Editing a minibinder against holo-[acyl-carrier-protein] synthase

The target was holo-[acyl-carrier-protein] synthase from Candidatus Acetothermia bacterium.

Target sequence: MTQIGIDAVEVTRMKEVCSRRGDRFLYRVFTHAEVDYAFRARGDRRFERLAGRFALKEALIKAWGRGIPFSEIEVENDPAGRPVVRCRRVRGRITASLTHTRRLAVGCVLLETEVTSSPPCRSG

Starting binder sequence: MRFYELEFSDPSESEPSEELEGLPEEVRAAVRVALRLARRAKERGLGPQTFYIRLPRSDIWVRIRVR

A model of the two together, with the target as the first chain:
């Protein structure tokens, strides 16, 4: 069984939220490793990176069909630079893809589950 | 409200520029990431994939079917 999630996040909105809400928001949503990865970049690229992580987390939640606290999802990159999404709560194989425009991070997730429960009815 | 329905018969390695010409940049980005993921699904022998997304800032919905 496969499920798909896709989400888009505006880079400027990520910058605005981070500026307005500060570190409390940042560490409520992102792991320390994710913040470190993002902040190795300079300027607005920091927020491009955070927007990408956020879009992938939302995409996983959509594919899973159930709520997951953002702190339980971790996004990293493999040696080839491709995104890897990990979440202990989610049973199955998670495949991720991410792209950017100047304004947008767009992430998608393919979730493969081998245990056939009732298909997730929730989308969105 | 704007609604885009796009269908691709093969998630090729290259971007299908003819089908994407004239589309908003955001819609093209959604197609690129969807095709990339669909290629990985096909490599694993998985069947067709369908993507639905509402793009932020605009009242645009996109449905992408990849065979």

All structures here were computed, and every effect on binding was judged from a model's rating of the interface, with nothing measured.

1. Arg32Gln/Val33Leu/Tyr52Met gave a far poorer predicted binder than the starting design. On the binder's helix, Val33 had rested against target strand residues Ser97, Leu98, Thr99, Val106 and Cys108. Leucine kept these and reached Gly107, but binder Arg36 lost its hydrogen bond to the target's Leu98 backbone. Since the other edited positions hardly met the target, extra bulk under the helix seemed the likeliest cause.

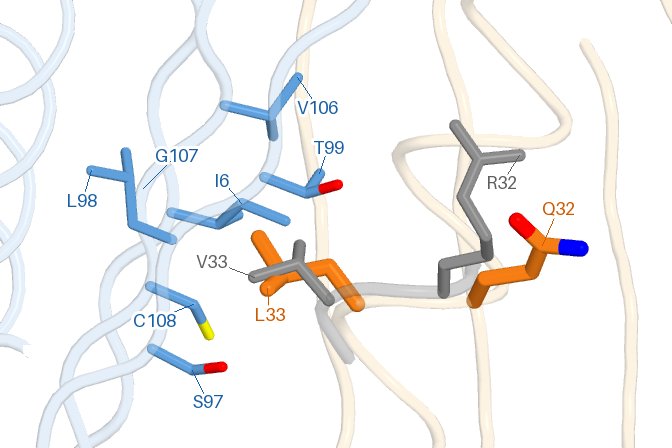
Val33Leu and Arg32Gln near target Ser97, Thr99 and Val106, with old side chains gray, new ones orange and target residues blue. Here and below, any dashes link polar atoms that lie close in one sampled model; a bond that most other predictions lack is treated as absent in the text.

2. With Arg32Asn/Val33Gly/Arg36Gln, predicted affinity was much lower than at the start. The backbones of binder Gly33 and Ala29 formed hydrogen bonds to target Ser97 and Thr99, respectively. However, the valine's packing was gone, and Gln36 lacked the arginine's bonds to target Ser97 and Leu98. The new bonds apparently could not repay those losses.

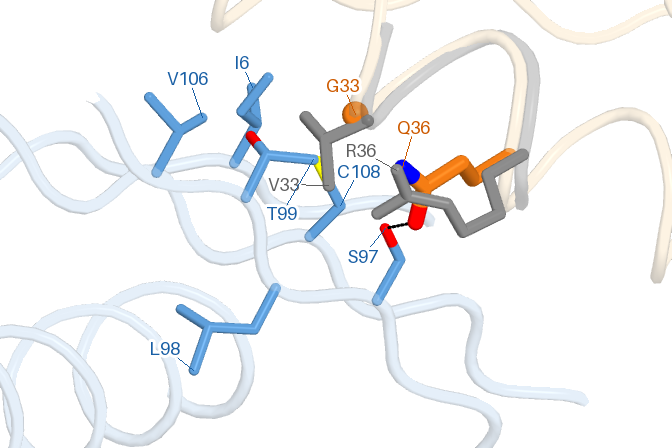
Val33Gly and Arg36Gln beside target Ser97, Leu98 and Thr99.

3. Ala29Leu/Leu37Val/Arg67Gln was superior by the score and became the running best. Where binder Ala29 had only grazed the surface, leucine lay against target Thr99, Thr101, Leu104 and Val106, plausibly burying more nonpolar area. Two helical turns along, Val37 kept only target Cys108 and Leu110 from the leucine's broader footprint, and binder position 67 had no lasting contact either way. Leu29 offered the simplest explanation, although its contribution was not isolated.

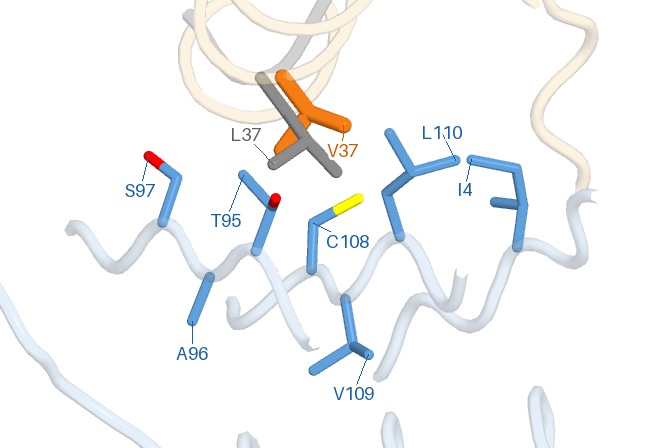
Leu37Val with target Thr95, Ser97, Cys108 and Leu110.

4. The modelled interaction got stronger with Glu26Asp/Val33Ala/Tyr52Asp, and these edits joined the running best. Binder Ala33 touched target Thr99 and Val106 while its backbone hydrogen-bonded to Ser97, and the binder's Leu29 backbone gained a bond to target Thr99. Alanine may have let the helix settle closer while preserving some packing. Binder Asp26 also made a salt bridge with target Arg103 and met Leu104, so the credit could be shared. Binder position 52 still only brushed target Ile6.

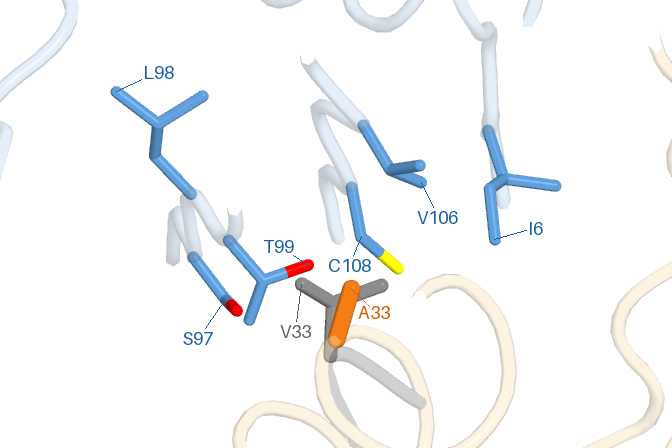
Val33Ala facing target Ser97, Thr99 and Val106.

5. Arg32Leu/Arg40Tyr/Ile53Asn was far less likely to bind than the running best, by the model. On the binder's second strand, Ile53 had covered target Ile6, Asp7 and Ala8, whereas the polar asparagine retained only Ile6. Binder Tyr40 traded a hydrogen bond to the target's Ala96 backbone for one to Arg82, and binder Asp26 lost its salt bridge. Added contact between binder Leu32 and target Thr99 evidently did not compensate.

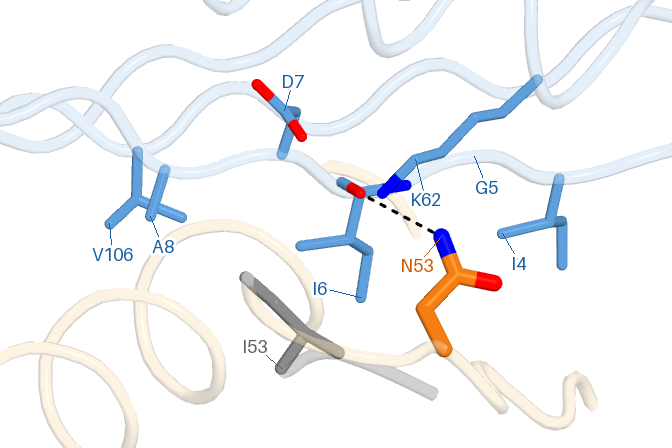
Ile53Asn alongside target Ile6, Asp7 and Ala8.

6. Predicted affinity fell sharply with Arg2Lys/Arg44Glu/Trp61Tyr. Binder Arg44 had formed a salt bridge with target Glu112 and a hydrogen bond with Thr95. Glutamate lost both and set a negative charge beside that target carboxylate, and the binder shifted its pose. As neither of the other positions engaged the target steadily, the charge reversal was the main suspect.

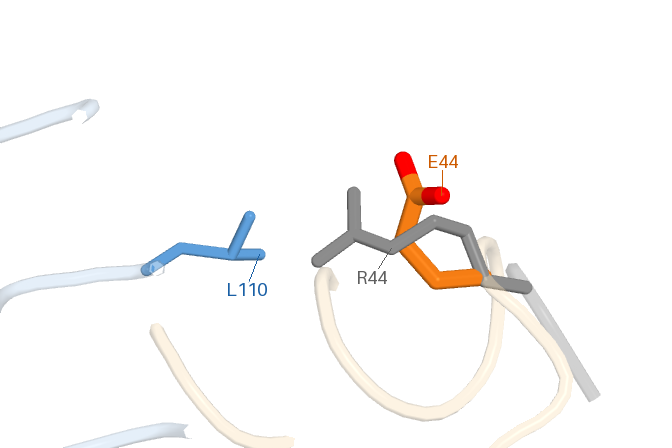
Arg44Glu near target Leu110, with the old binder laid onto the new pose.

7. Ala33Ser/Val37Ala/Gln49Asn was markedly inferior by the score. Binder Ser33 added a hydrogen bond to the target's Val106 backbone, but Ala37 scarcely reached target Ser97, Cys108 and Leu110, which valine had covered. Binder Asn49 met target Ile4 instead of Leu110. Thinner hydrophobic packing under the helix probably outweighed the extra polar bond.

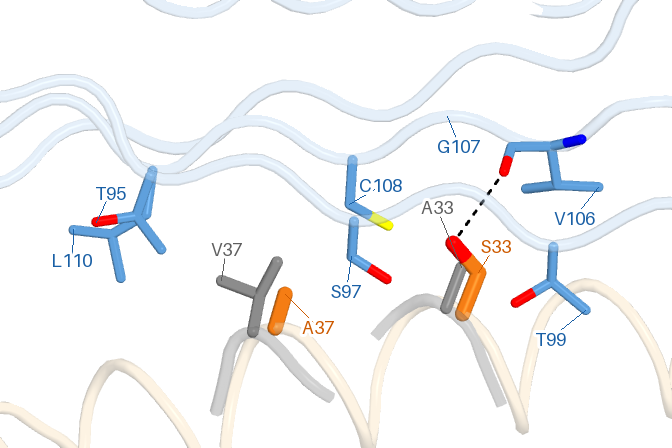
Ala33Ser and Val37Ala opposite target Ser97, Val106, Cys108 and Leu110.

8. Val37Ser/Arg40Thr/Arg57Lys greatly weakened the modelled interaction. Binder Ser37 held on to target Cys108 alone, and Thr40 touched target Leu110 but lacked the arginine's bond to the Ala96 backbone. In the binder's loop, Lys57 bonded to target Glu10 through its backbone, yet made no salt bridge despite keeping the charge. Each edit gave something up, so none could be singled out.

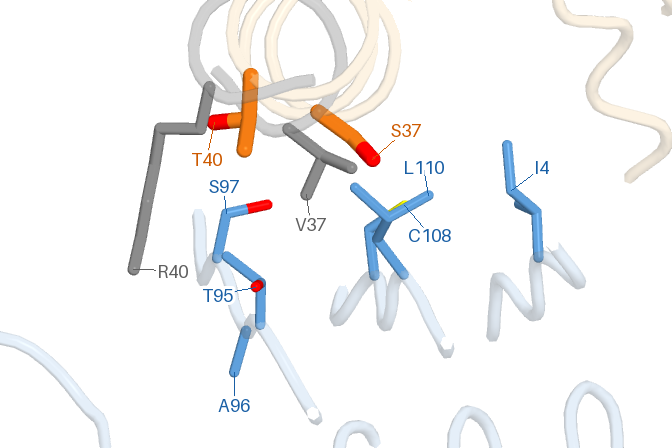
Val37Ser and Arg40Thr with target Thr95, Ala96, Cys108 and Leu110.

9. The variant Leu29Tyr/Ala33Thr/Leu46Asn was a much poorer predicted binder. Binder Tyr29 stayed on target Thr99 and Thr101 but lost His100, Leu104 and Val106, suggesting that the ring fitted this patch less well than leucine. In the loop after the helix, Asn46 gave up target Leu110. New hydrogen bonds from binder Thr33 to target Thr99 and from binder Asn46 to target Glu112 seemed a poor exchange for nonpolar contact.

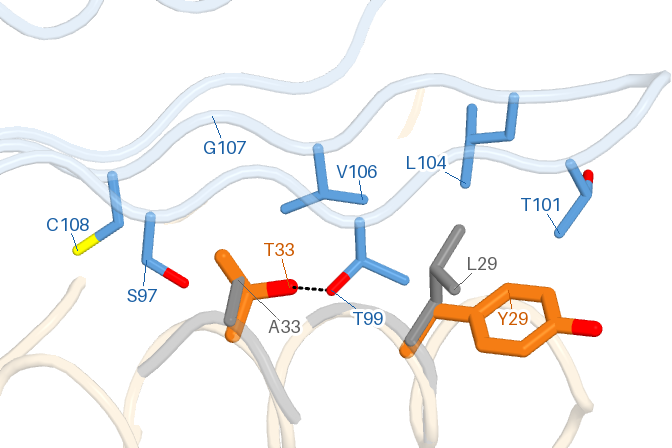
Leu29Tyr and Ala33Thr near target Thr99, Thr101, Leu104 and Val106.

10. Glu25Tyr/Leu29Tyr/Leu46Thr made binding far less likely, by the model. The variant could not be placed reliably, so its contacts were unknown. In the running best, Glu25 had been peripheral, while Leu29 and Leu46 had covered patches around target Val106 and Leu110, respectively. Replacing both leucines, as in the previous variant, was a plausible cause.

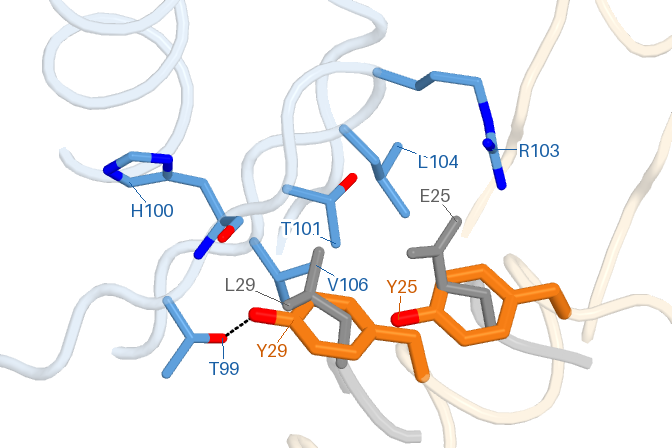
Leu29Tyr and Glu25Tyr with target Thr99, Thr101, Arg103 and Leu104.

11. For Leu46Glu/Gln49Glu/Arg57Leu, predicted affinity was far lower. Binder Glu46 kept target Thr2 but lost Leu110 and Glu112, and binder Glu49 moved to target Ile4. Binder Leu57 spread over target Glu10, Thr12 and Arg13 but could form no salt bridge. Adding two acids and removing a base may have suited these glutamate-bearing parts of the target poorly, and the helix backbone also lost its bonds to target Ser97 and Thr99.

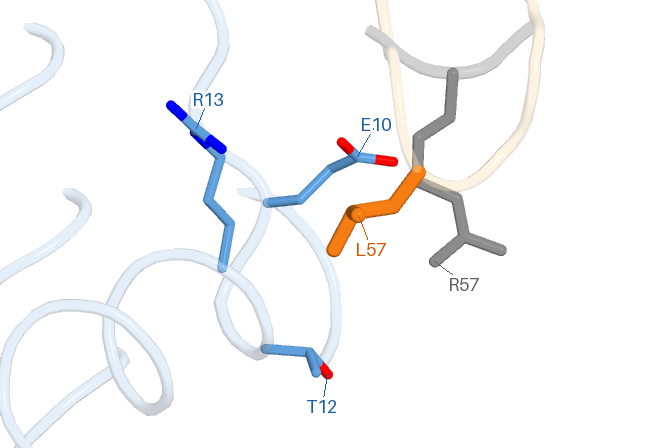
Arg57Leu beside target Glu10, Thr12 and Arg13.

12. Leu29Glu/Arg44Asn/Gln49Leu came out far inferior to the running best by the score. Binder Glu29 hydrogen-bonded to target Thr99 but left Leu104 and Val106, nonpolar partners ill suited to a carboxylate. The short, neutral Asn44 barely reached target Glu112, removing the salt bridge, while binder Leu49 moved onto target Ile4. The losses at either helix position could have accounted for the drop.

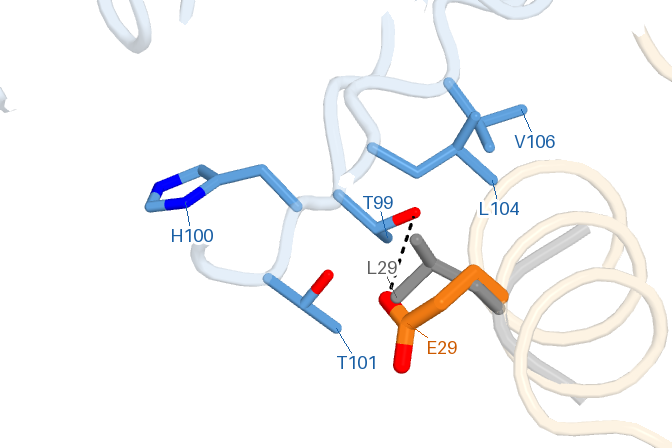
Leu29Glu among target Thr99, Thr101, Leu104 and Val106.

13. The modelled interaction became much weaker with Leu29Thr/Arg44Leu/Phe51Ile. No trustworthy arrangement of the complex emerged to explain it. The edits removed the binder's leucine over target Leu104 and Val106, its charged partner for target Glu112, and its aromatic ring against target Ile4 and Cys108, perhaps too many supports to lose together.

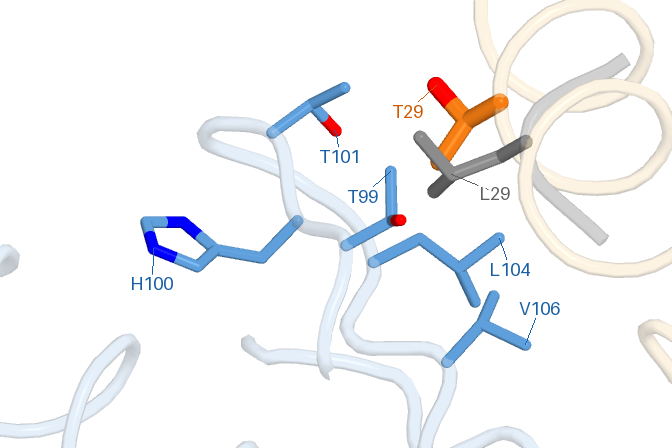
Leu29Thr with target Thr99, His100, Leu104 and Val106.

14. Arg32Thr/Arg36Thr/Arg40Gln left predicted affinity about the same, and the running best was kept. Binder Thr32, Thr36 and Gln40 lay against target Thr99, Ser97 and Thr95, respectively. The arginine hydrogen bonds to the target backbone at Leu98 and Ala96 were gone, which suggested that they were dispensable when the rest of the interface held.

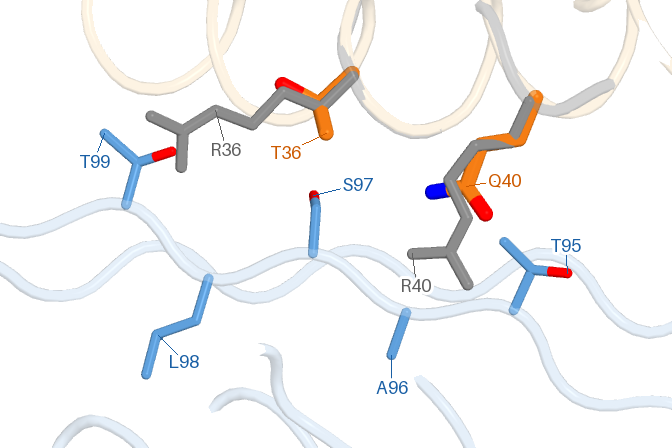
Arg40Gln and Arg36Thr along target Thr95, Ala96, Ser97 and Leu98.

15. Ala33Tyr/Val37Gln/Gln49Met produced a far poorer predicted binder. The model found no convincing placement for it. Binder Ala33 had sat close against target Ser97, Thr99 and Val106, probably leaving no room for a tyrosine ring, and Gln37 put a polar amide where valine had met target Cys108 and Leu110. Any effect of binder Met49 could not be separated.

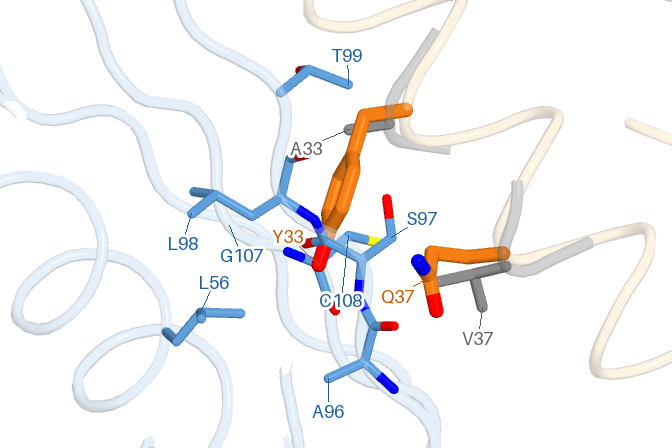
Ala33Tyr and Val37Gln near target Ser97, Thr99 and Cys108, with the variant laid onto the earlier design's pose.

16. Arg40Ile/Gln49Leu/Asp52Asn was level with the running best by the score and was not carried forward. Binder Ile40 kept contact with target Thr95 without bonding to Ala96, again implying that this bond mattered little. Binder Leu49 exchanged target Leu110 for Ile4, another nonpolar partner, and binder Asn52 remained at the fringe of target Ile6.

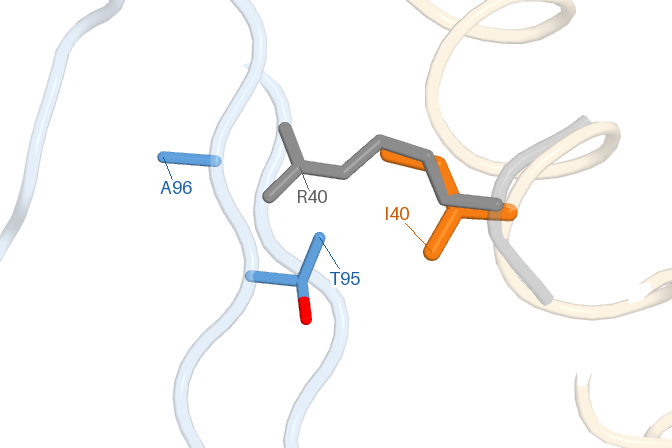
Arg40Ile next to target Thr95 and Ala96.

17. Leu46Tyr/Gln49Ser/Phe51Met was less likely to bind, by the model. Binder Tyr46 gained a hydrogen bond to target Glu112, but neither it nor Ser49 retained target Leu110. Binder Met51 kept target Ile4 and lost Cys108. This repacking may have changed the seating of the helix, which picked up contacts with target Ile4 and Leu110 but lost its backbone bonds to Ser97 and Thr99.

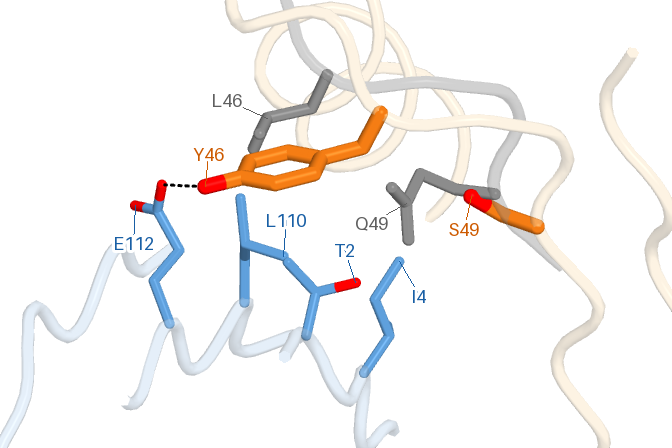
Leu46Tyr and Gln49Ser with target Thr2, Ile4, Leu110 and Glu112.

18. Leu29Glu/Arg54Tyr/Pro56Lys lowered predicted affinity steeply. The pose was too uncertain to interpret. Binder Arg54 had made no persistent contact, but Pro56 had nestled against target Ala8, Glu10 and Leu104, the last shared with binder Leu29. Placing charged side chains at both positions around that target leucine was a possible cause.

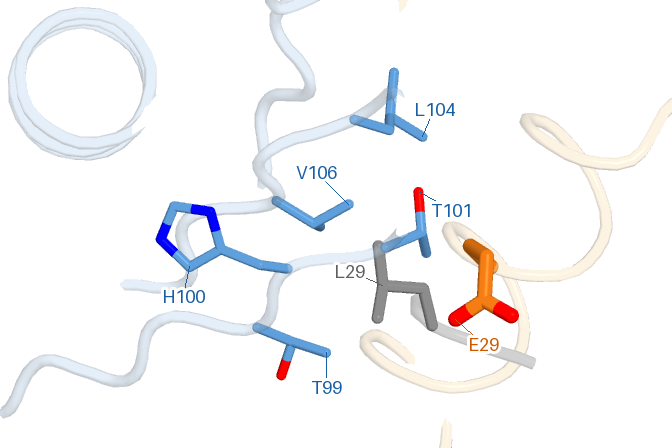
Leu29Glu with target Thr99, His100, Thr101 and Leu104.

The best design overall was variant 4, a better predicted binder than the start, from which it differed by Glu26Asp/Ala29Leu/Val33Ala/Leu37Val/Tyr52Asp/Arg67Gln. Its interface was modelled with confidence.

Final binder sequence: MRFYELEFSDPSESEPSEELEGLPEDVRLAVRAALRVARRAKERGLGPQTFDIRLPRSDIWVRIRVQ

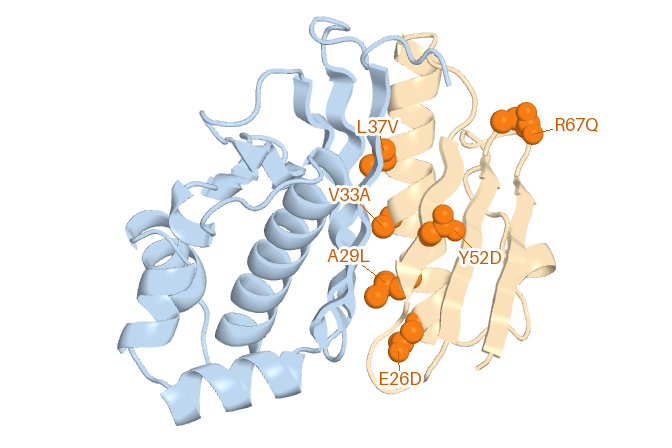
The whole final complex, with the target pale blue, the binder pale orange and side chains that differ from the start as orange spheres.

For this target, the predictions favored a helix lying close along the strands, with nonpolar side chains sized to fit: binder Leu29 over target Thr99, Leu104 and Val106, a small Ala33 with its backbone bonded to target Ser97, and Val37 against target Cys108 and Leu110. Beside the helix, they favored keeping hydrophobic binder Leu46, Phe51, Ile53 and Pro56 on the surface that included target Ile4, Ile6, Ala8 and Leu110. Around this core, the preferred design paired binder Asp26 with target Arg103, binder Arg44 with target Glu112, and binder Arg57 with target Glu10.

Binder positions 32, 36, 40, 49 and 52 accepted some substitutions with little net change. The predictions disfavored variants with tyrosine or polar residues at binder position 29, glycine, hydroxyl groups or bulk at 33, and alanine or polar residues at 37, as well as those that replaced Arg44, Leu46 or Arg57. Because every variant combined several edits, these preferences for single positions remained inferences.